Designing a minibinder for a bacterial YCII-related domain protein

The target is a bacterial protein containing a YCII-related domain. The site spans a helix bearing charged and aromatic side chains, neighbouring strands and loops, and the chain's C-terminal end.

Target sequence: MNQSDGSGGSKPTTTAPATAPTKAPAPVDAPAGFDAELAQKLGADEMGMRGYVLVILKSSSTPVPAGPERDEMFRGHFANMKRLAKEGKLALAGPLDGVDGWRGLFVLAVPDIEQAKALVATDPVVSKGEMIPELHRYYGSAALMQVNDLHAKIAKKQF

Starting binder, 63 residues: MWTETMILDFGYLAKAYWMDGKNEEARELMKEVMEQAEKLGDPNVEEAVIYLAQDGLLDYMNQ

The two are predicted to dock like this:
């Protein structure tokens, strides 16, 4: 008497012999098109989801002035992003529109805020005080782990 | 449509490619950045983008 597509606690209805324990429900059959190997590769739970940390990079009140130091800081920023993406830790990144100082968004594929703080501290825009990171736990589709590979297939210009 | 923040972010990325000797990547990206800055029409953004293309990138783009 059981069902769910993400099996988890039971929810059944009715009543009977005292001594037989209710048998654990059978796993719910996967829908057509479910790819178990891919789900496991991407770290998907039964709902196709996983944990991330969302990072909003916000302008500080003390920007690095225009000049060679600022150029090198941003060179290091982009190199750090490439490294984290290559390591499978940066699932998604892009600039924001600057409203309220919101300059950029990362989705980090790491298990907790402490690890995310350590990663963002390696970014020169954070360590030099150009941007202040705001971090939040995020529960999202494990499909985000494929975004960088899919992007390479849909961009005529690759940067 | 790119905002000022997006234009300048990609402008710094183009400069970073140039500093790394990735000349064609820098040229392709800075071309797009300059087109978006012209479309936005903010003279301060256009001037900032020109500054990022100094130190040889602009000359390379005009060959």

All structures and binding outcomes here are computed, not measured. The binder's first helix lies across the site, along the target's helix from R70 to K82 and its P95 to R103 segment. Below, residues numbered above 63 belong to the target, and the rest to the binder. Each trial mutates the parent, the best design so far.

Trial 1. What happens with T3→R/L13→P, in the opening loop and first helix? Result: the design ranks far lower. T3 lay against the target's D97 and L13 against F78; now no reliable bound arrangement emerges. Proline probably disrupts the helix, though neither mutation is tested alone.

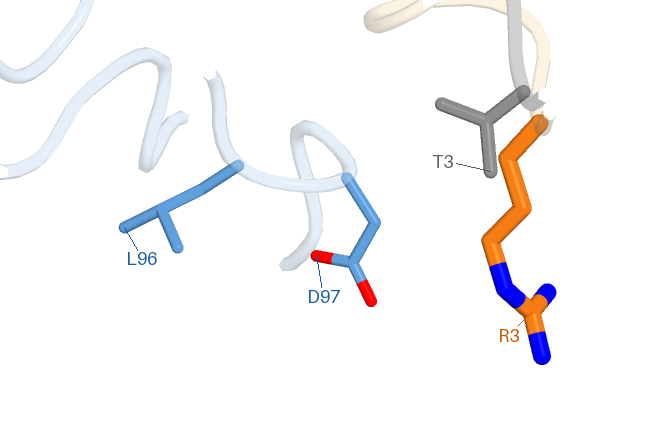
T3→R near the target's L96 and D97, with the old side chain gray, the new one orange and target residues blue. These views use one predicted model apiece and draw its polar contacts as dashes; some don't hold up in repeat predictions, and the text doesn't count them.

Trial 2. How does T5→K/E25→R, in the first and second helices, fare? Result: it is a poorer predicted binder. K5 keeps threonine's contacts with the target's D97 and G98 but loses R103, while R25 sits near K82. Both add positive charge near positive target residues, so repulsion may outweigh a new salt bridge from D9 to R103.

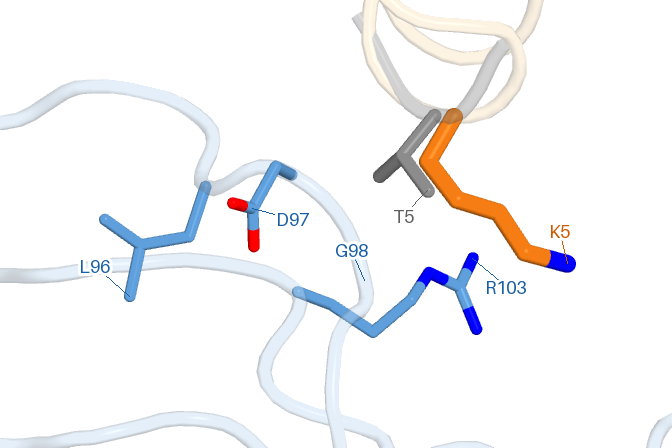
T5→K beside the target's D97, G98 and R103.

Trial 3. What does L13→F/D20→E do in the first helix? Result: a weaker binder is expected. F13 keeps the target's F78 and adds H77, and E20 preserves the salt bridge to R75. However, D9 leaves F78 and P95 to pair with R103, suggesting that the larger side chains shift the helix.

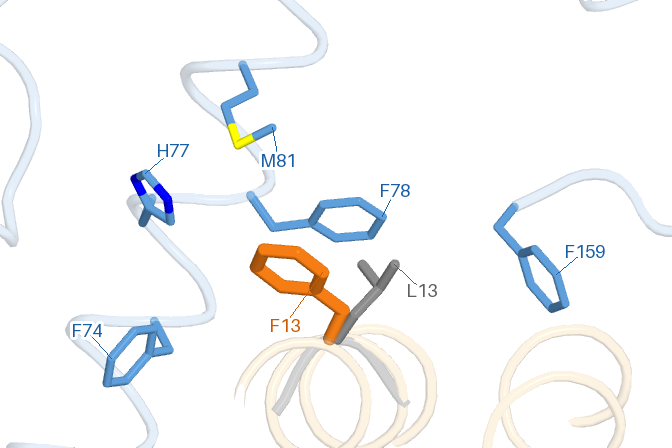
L13→F among the target's F74, H77 and F78.

Trial 4. What about T5→N alone? Result: it is a better predicted binder and becomes the parent. Threonine only rested against the target's D97, G98 and R103. Asparagine gives up D97 but hydrogen-bonds to the backbone of L96 and R103, and to the R103 side chain. Its amide both donates and accepts hydrogen bonds, which likely suits this exposed backbone.

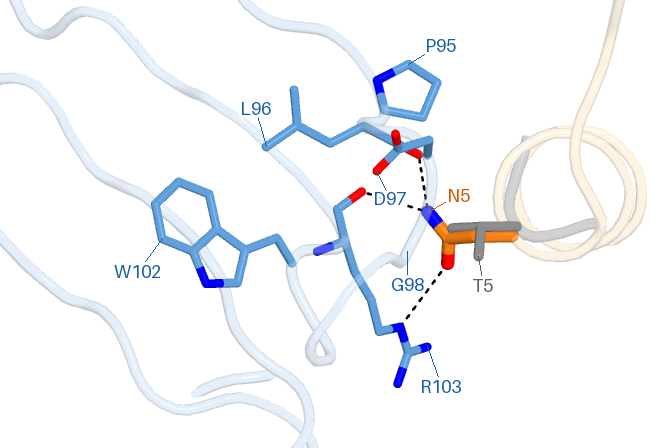
T5→N beside the target's L96, G98 and R103.

Trial 5. How does Y12→S, midway along the first helix, compare? Result: it ranks far lower. Tyrosine hydrogen-bonded to the target's R70 and nestled against R70, F74 and F78. With serine, the model cannot place the binder confidently, probably because a small hydroxyl side chain cannot cover that aromatic patch.

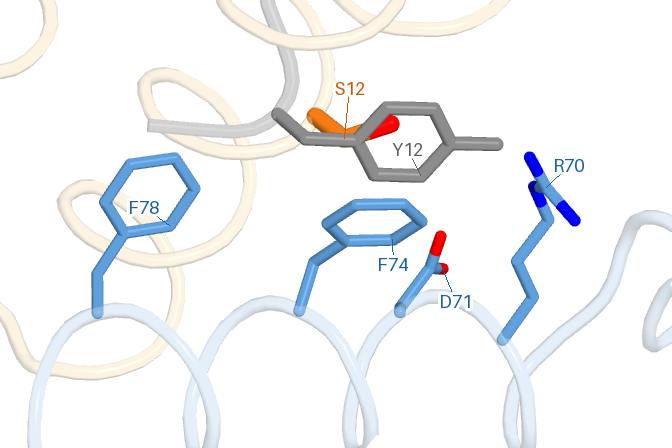
Y12→S facing the target's R70, F74 and F78.

Trial 6. What follows from N5→Q/Y12→W? Result: a much weaker binder is expected. Q5 still touches the target's G98 and R103, but the longer amide loses asparagine's hydrogen bonds. W12 contacts A66, R70 and F74, dropping F78 and the hydrogen bond to R70. Either loss could contribute.

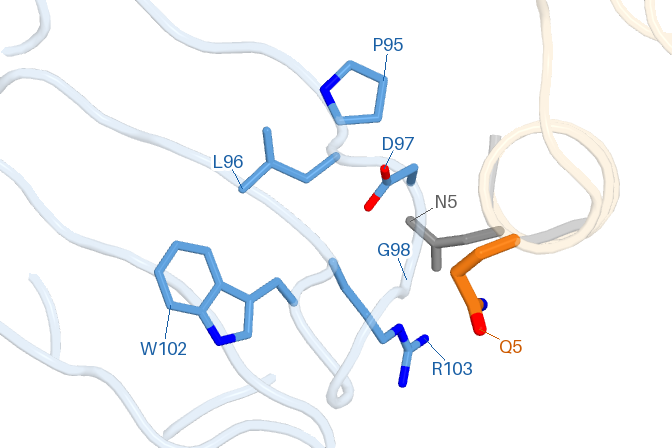
N5→Q near the target's L96, G98 and R103.

Trial 7. Where does E25→D, in the second helix, rank? Result: about level with the parent, which stays. Both acids merely graze the target's F159, so side-chain length seems to matter little here.

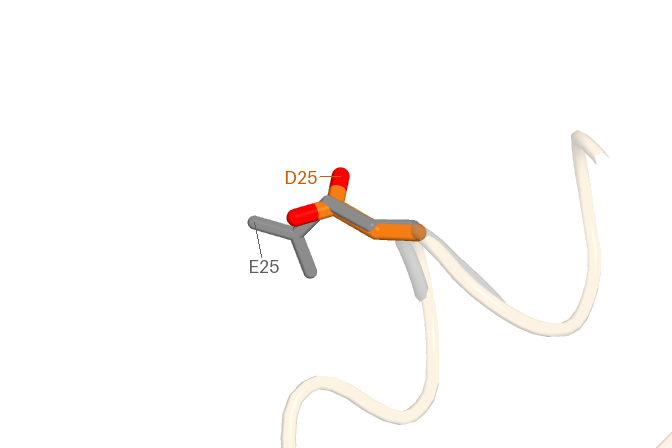
E25→D, with no target residue close enough to draw.

Trial 8. What comes of Y12→W/Y17→V, both in the first helix? Result: the design is a poorer predicted binder. V17 retains contact with the target's F159. W12 covers R70, D71, F74 and F78 but again makes no hydrogen bond to R70, and N5 loses its bond to the R103 side chain. Aromatic bulk may not replace tyrosine's hydroxyl, though valine could share the cost.

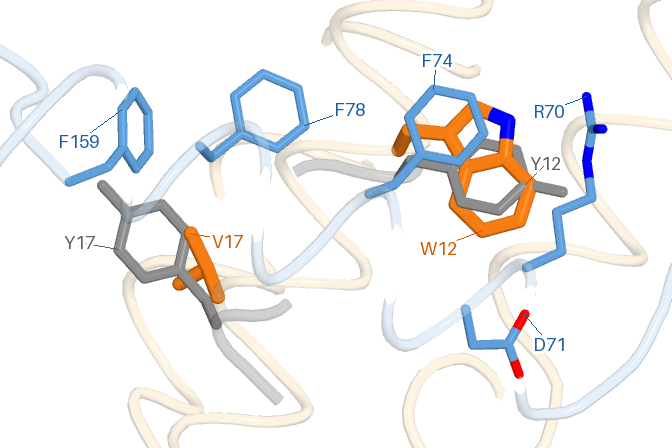
Y12→W/Y17→V with the target's R70, F74, F78 and F159.

Trial 9. How about E28→D/I50→R, in the second and third helices? Result: the ranking is essentially unchanged, and the parent stays. E28 leaned on the target's F159, whereas D28 only brushes it and K157. Neither residue at 50 makes lasting contact with the target.

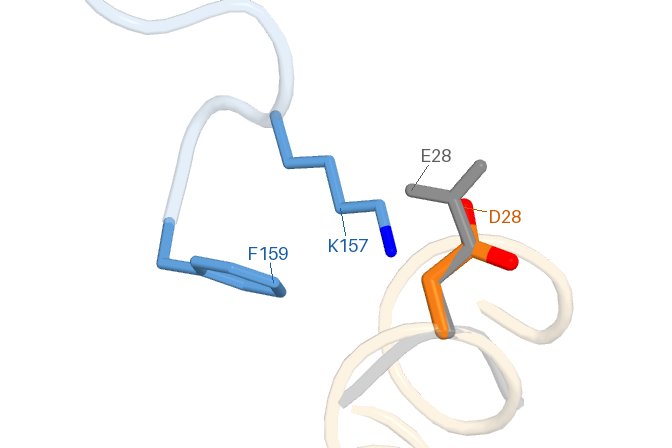
E28→D near the target's K157 and F159.

Trial 10. And E28→D by itself? Result: it ranks about the same and is not kept. The shorter acid lets go of the target's F159, and Y12 loses F78, suggesting that neither contact is essential.

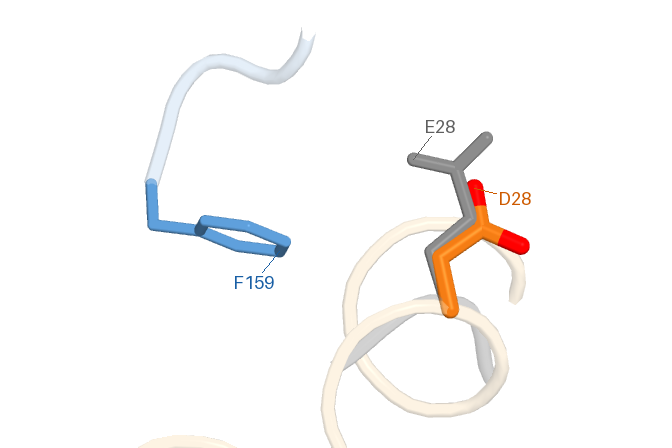
E28→D near the target's F159.

Trial 11. What does L8→E/Y17→L do in the first helix? Result: this design is expected to be a stronger binder and becomes the parent. L8 had no lasting contact, whereas E8 forms a salt bridge with the target's R70. L17 keeps tyrosine's contact with F159, and E25 now settles against F159 too. The charge pair is a plausible cause, but the mutations' contributions cannot be separated.

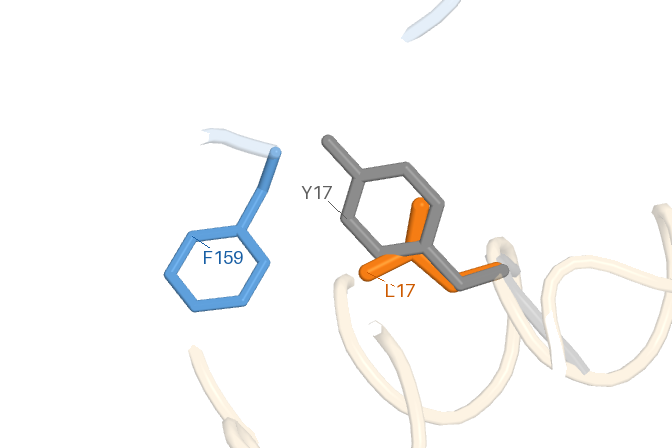
Y17→L beside the target's F159.

Trial 12. How does N5→A/E8→R fare? Result: it ranks lower. Alanine has no amide for asparagine's hydrogen bonds and only skims the target's L96, D97 and G98. R8 loses the salt bridge to R70, as like charges would suggest. Both losses probably matter.

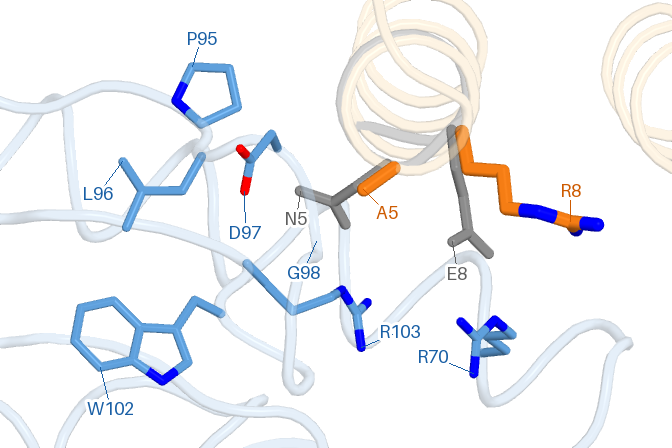
N5→A/E8→R with the target's R70, L96 and R103.

Trial 13. What happens with T3→S/E28→D? Result: predicted binding is about unchanged, so the parent stays. Serine, like threonine, touches the target's D97 and hydrogen-bonds to its backbone, so the methyl group appears dispensable. Position 28 remains marginal, now grazing only K157.

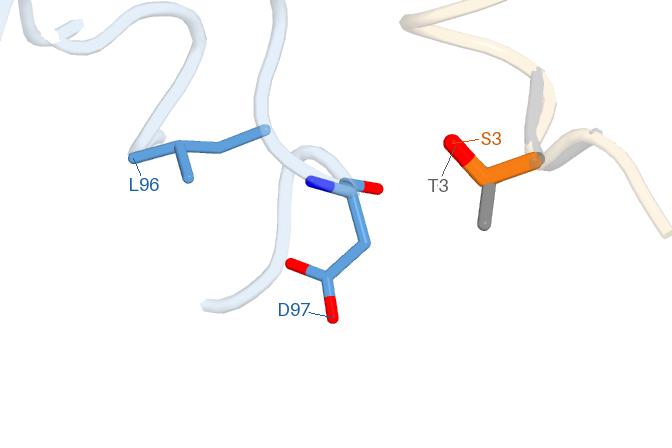
T3→S beside the target's L96 and D97.

Trial 14. What about Y12→K? Result: it is a far poorer predicted binder. Lysine lies against the target's F74 and F78, but loses the hydrogen bond to R70 and brings positive charge close to R70 and R103. E8's salt bridge also disappears. Repulsion likely compounds the loss of the ring.

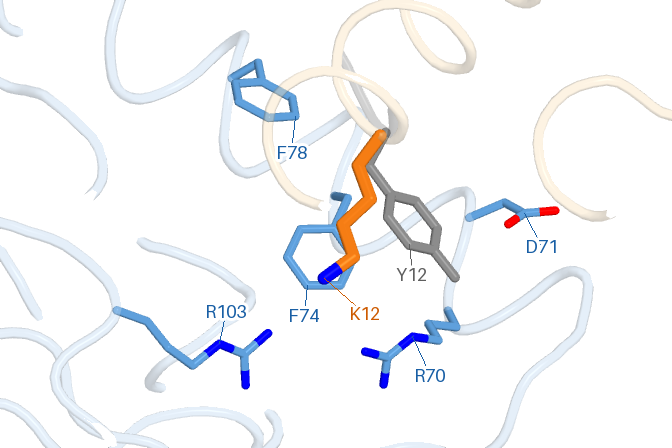
Y12→K among the target's R70, F74, F78 and R103.

Trial 15. How does N5→R/K15→L, both in the first helix, compare? Result: it ranks far lower. R5 loses asparagine's hydrogen bonds and sits near the target's positive R70 and R103. L15 touches D71 but cannot form lysine's salt bridge, and T3 loses its bond to D97. Both mutations plausibly worsen the charge match.

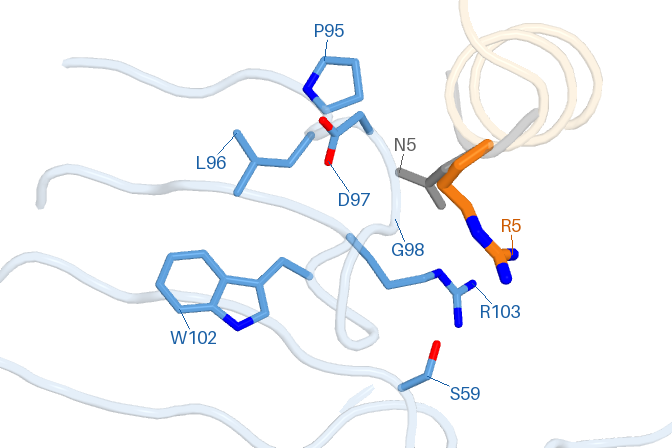
N5→R near the target's L96, D97 and R103.

Trial 16. What follows from K22→E/M61→I, in a loop and the fourth helix? Result: the design ranks about level and is not kept. K22 sat near the target's like-charged K82, while E22 makes no lasting contact, nor does either residue at 61. Removing that apparent repulsion brings no evident gain.

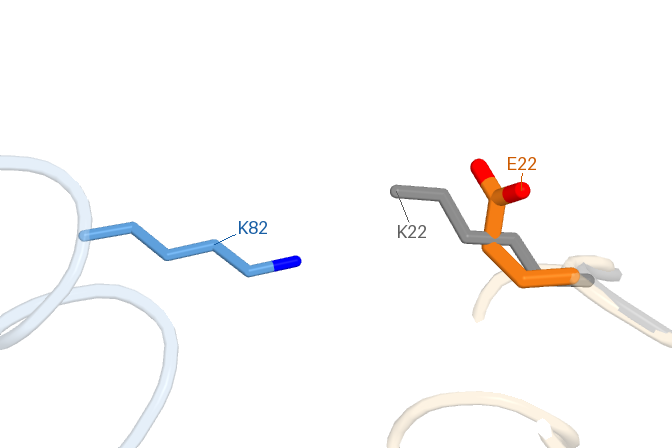
K22→E near the target's K82.

The best design comes from trial 11 and carries T5→N/L8→E/Y17→L. It is a far better predicted binder than the start, with a confidently modelled interface.

Final sequence: MWTENMIEDFGYLAKALWMDGKNEEARELMKEVMEQAEKLGDPNVEEAVIYLAQDGLLDYMNQ

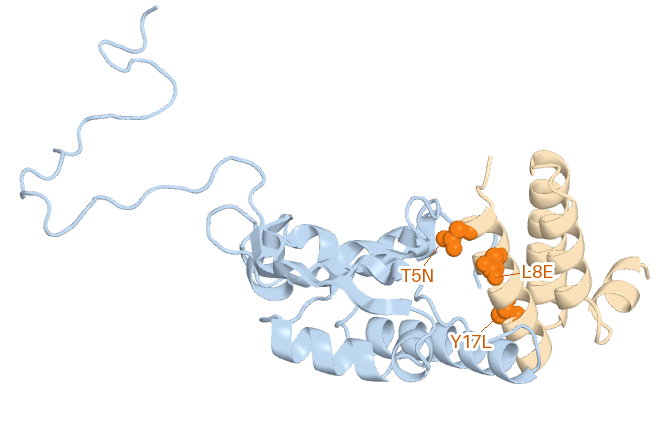
The final complex, target pale blue and binder pale orange, with side chains that differ from the start as orange spheres.

What does this target want? The predictions favor a binder whose first helix carries the interface. Position 5 favors asparagine, whose short amide bonds to the target's L96 and R103. Position 12 favors tyrosine, with a ring for F74 and a hydroxyl suited to R70. The best design matches charges, setting E8 against R70, K15 against D71 and D20 against R75. It also places nonpolar M6 and F10 on P95, L13 on F78, and L17 and L29 on F159, though these contacts are not tested singly.

The predictions argue against positive charge near the target's R70 and R103, a small side chain at 12, and probably proline or extra bulk at 13. Serine serves at 3, and the mutations tried at 22, 28, 50 and 61, like aspartate at 25, make little predicted difference.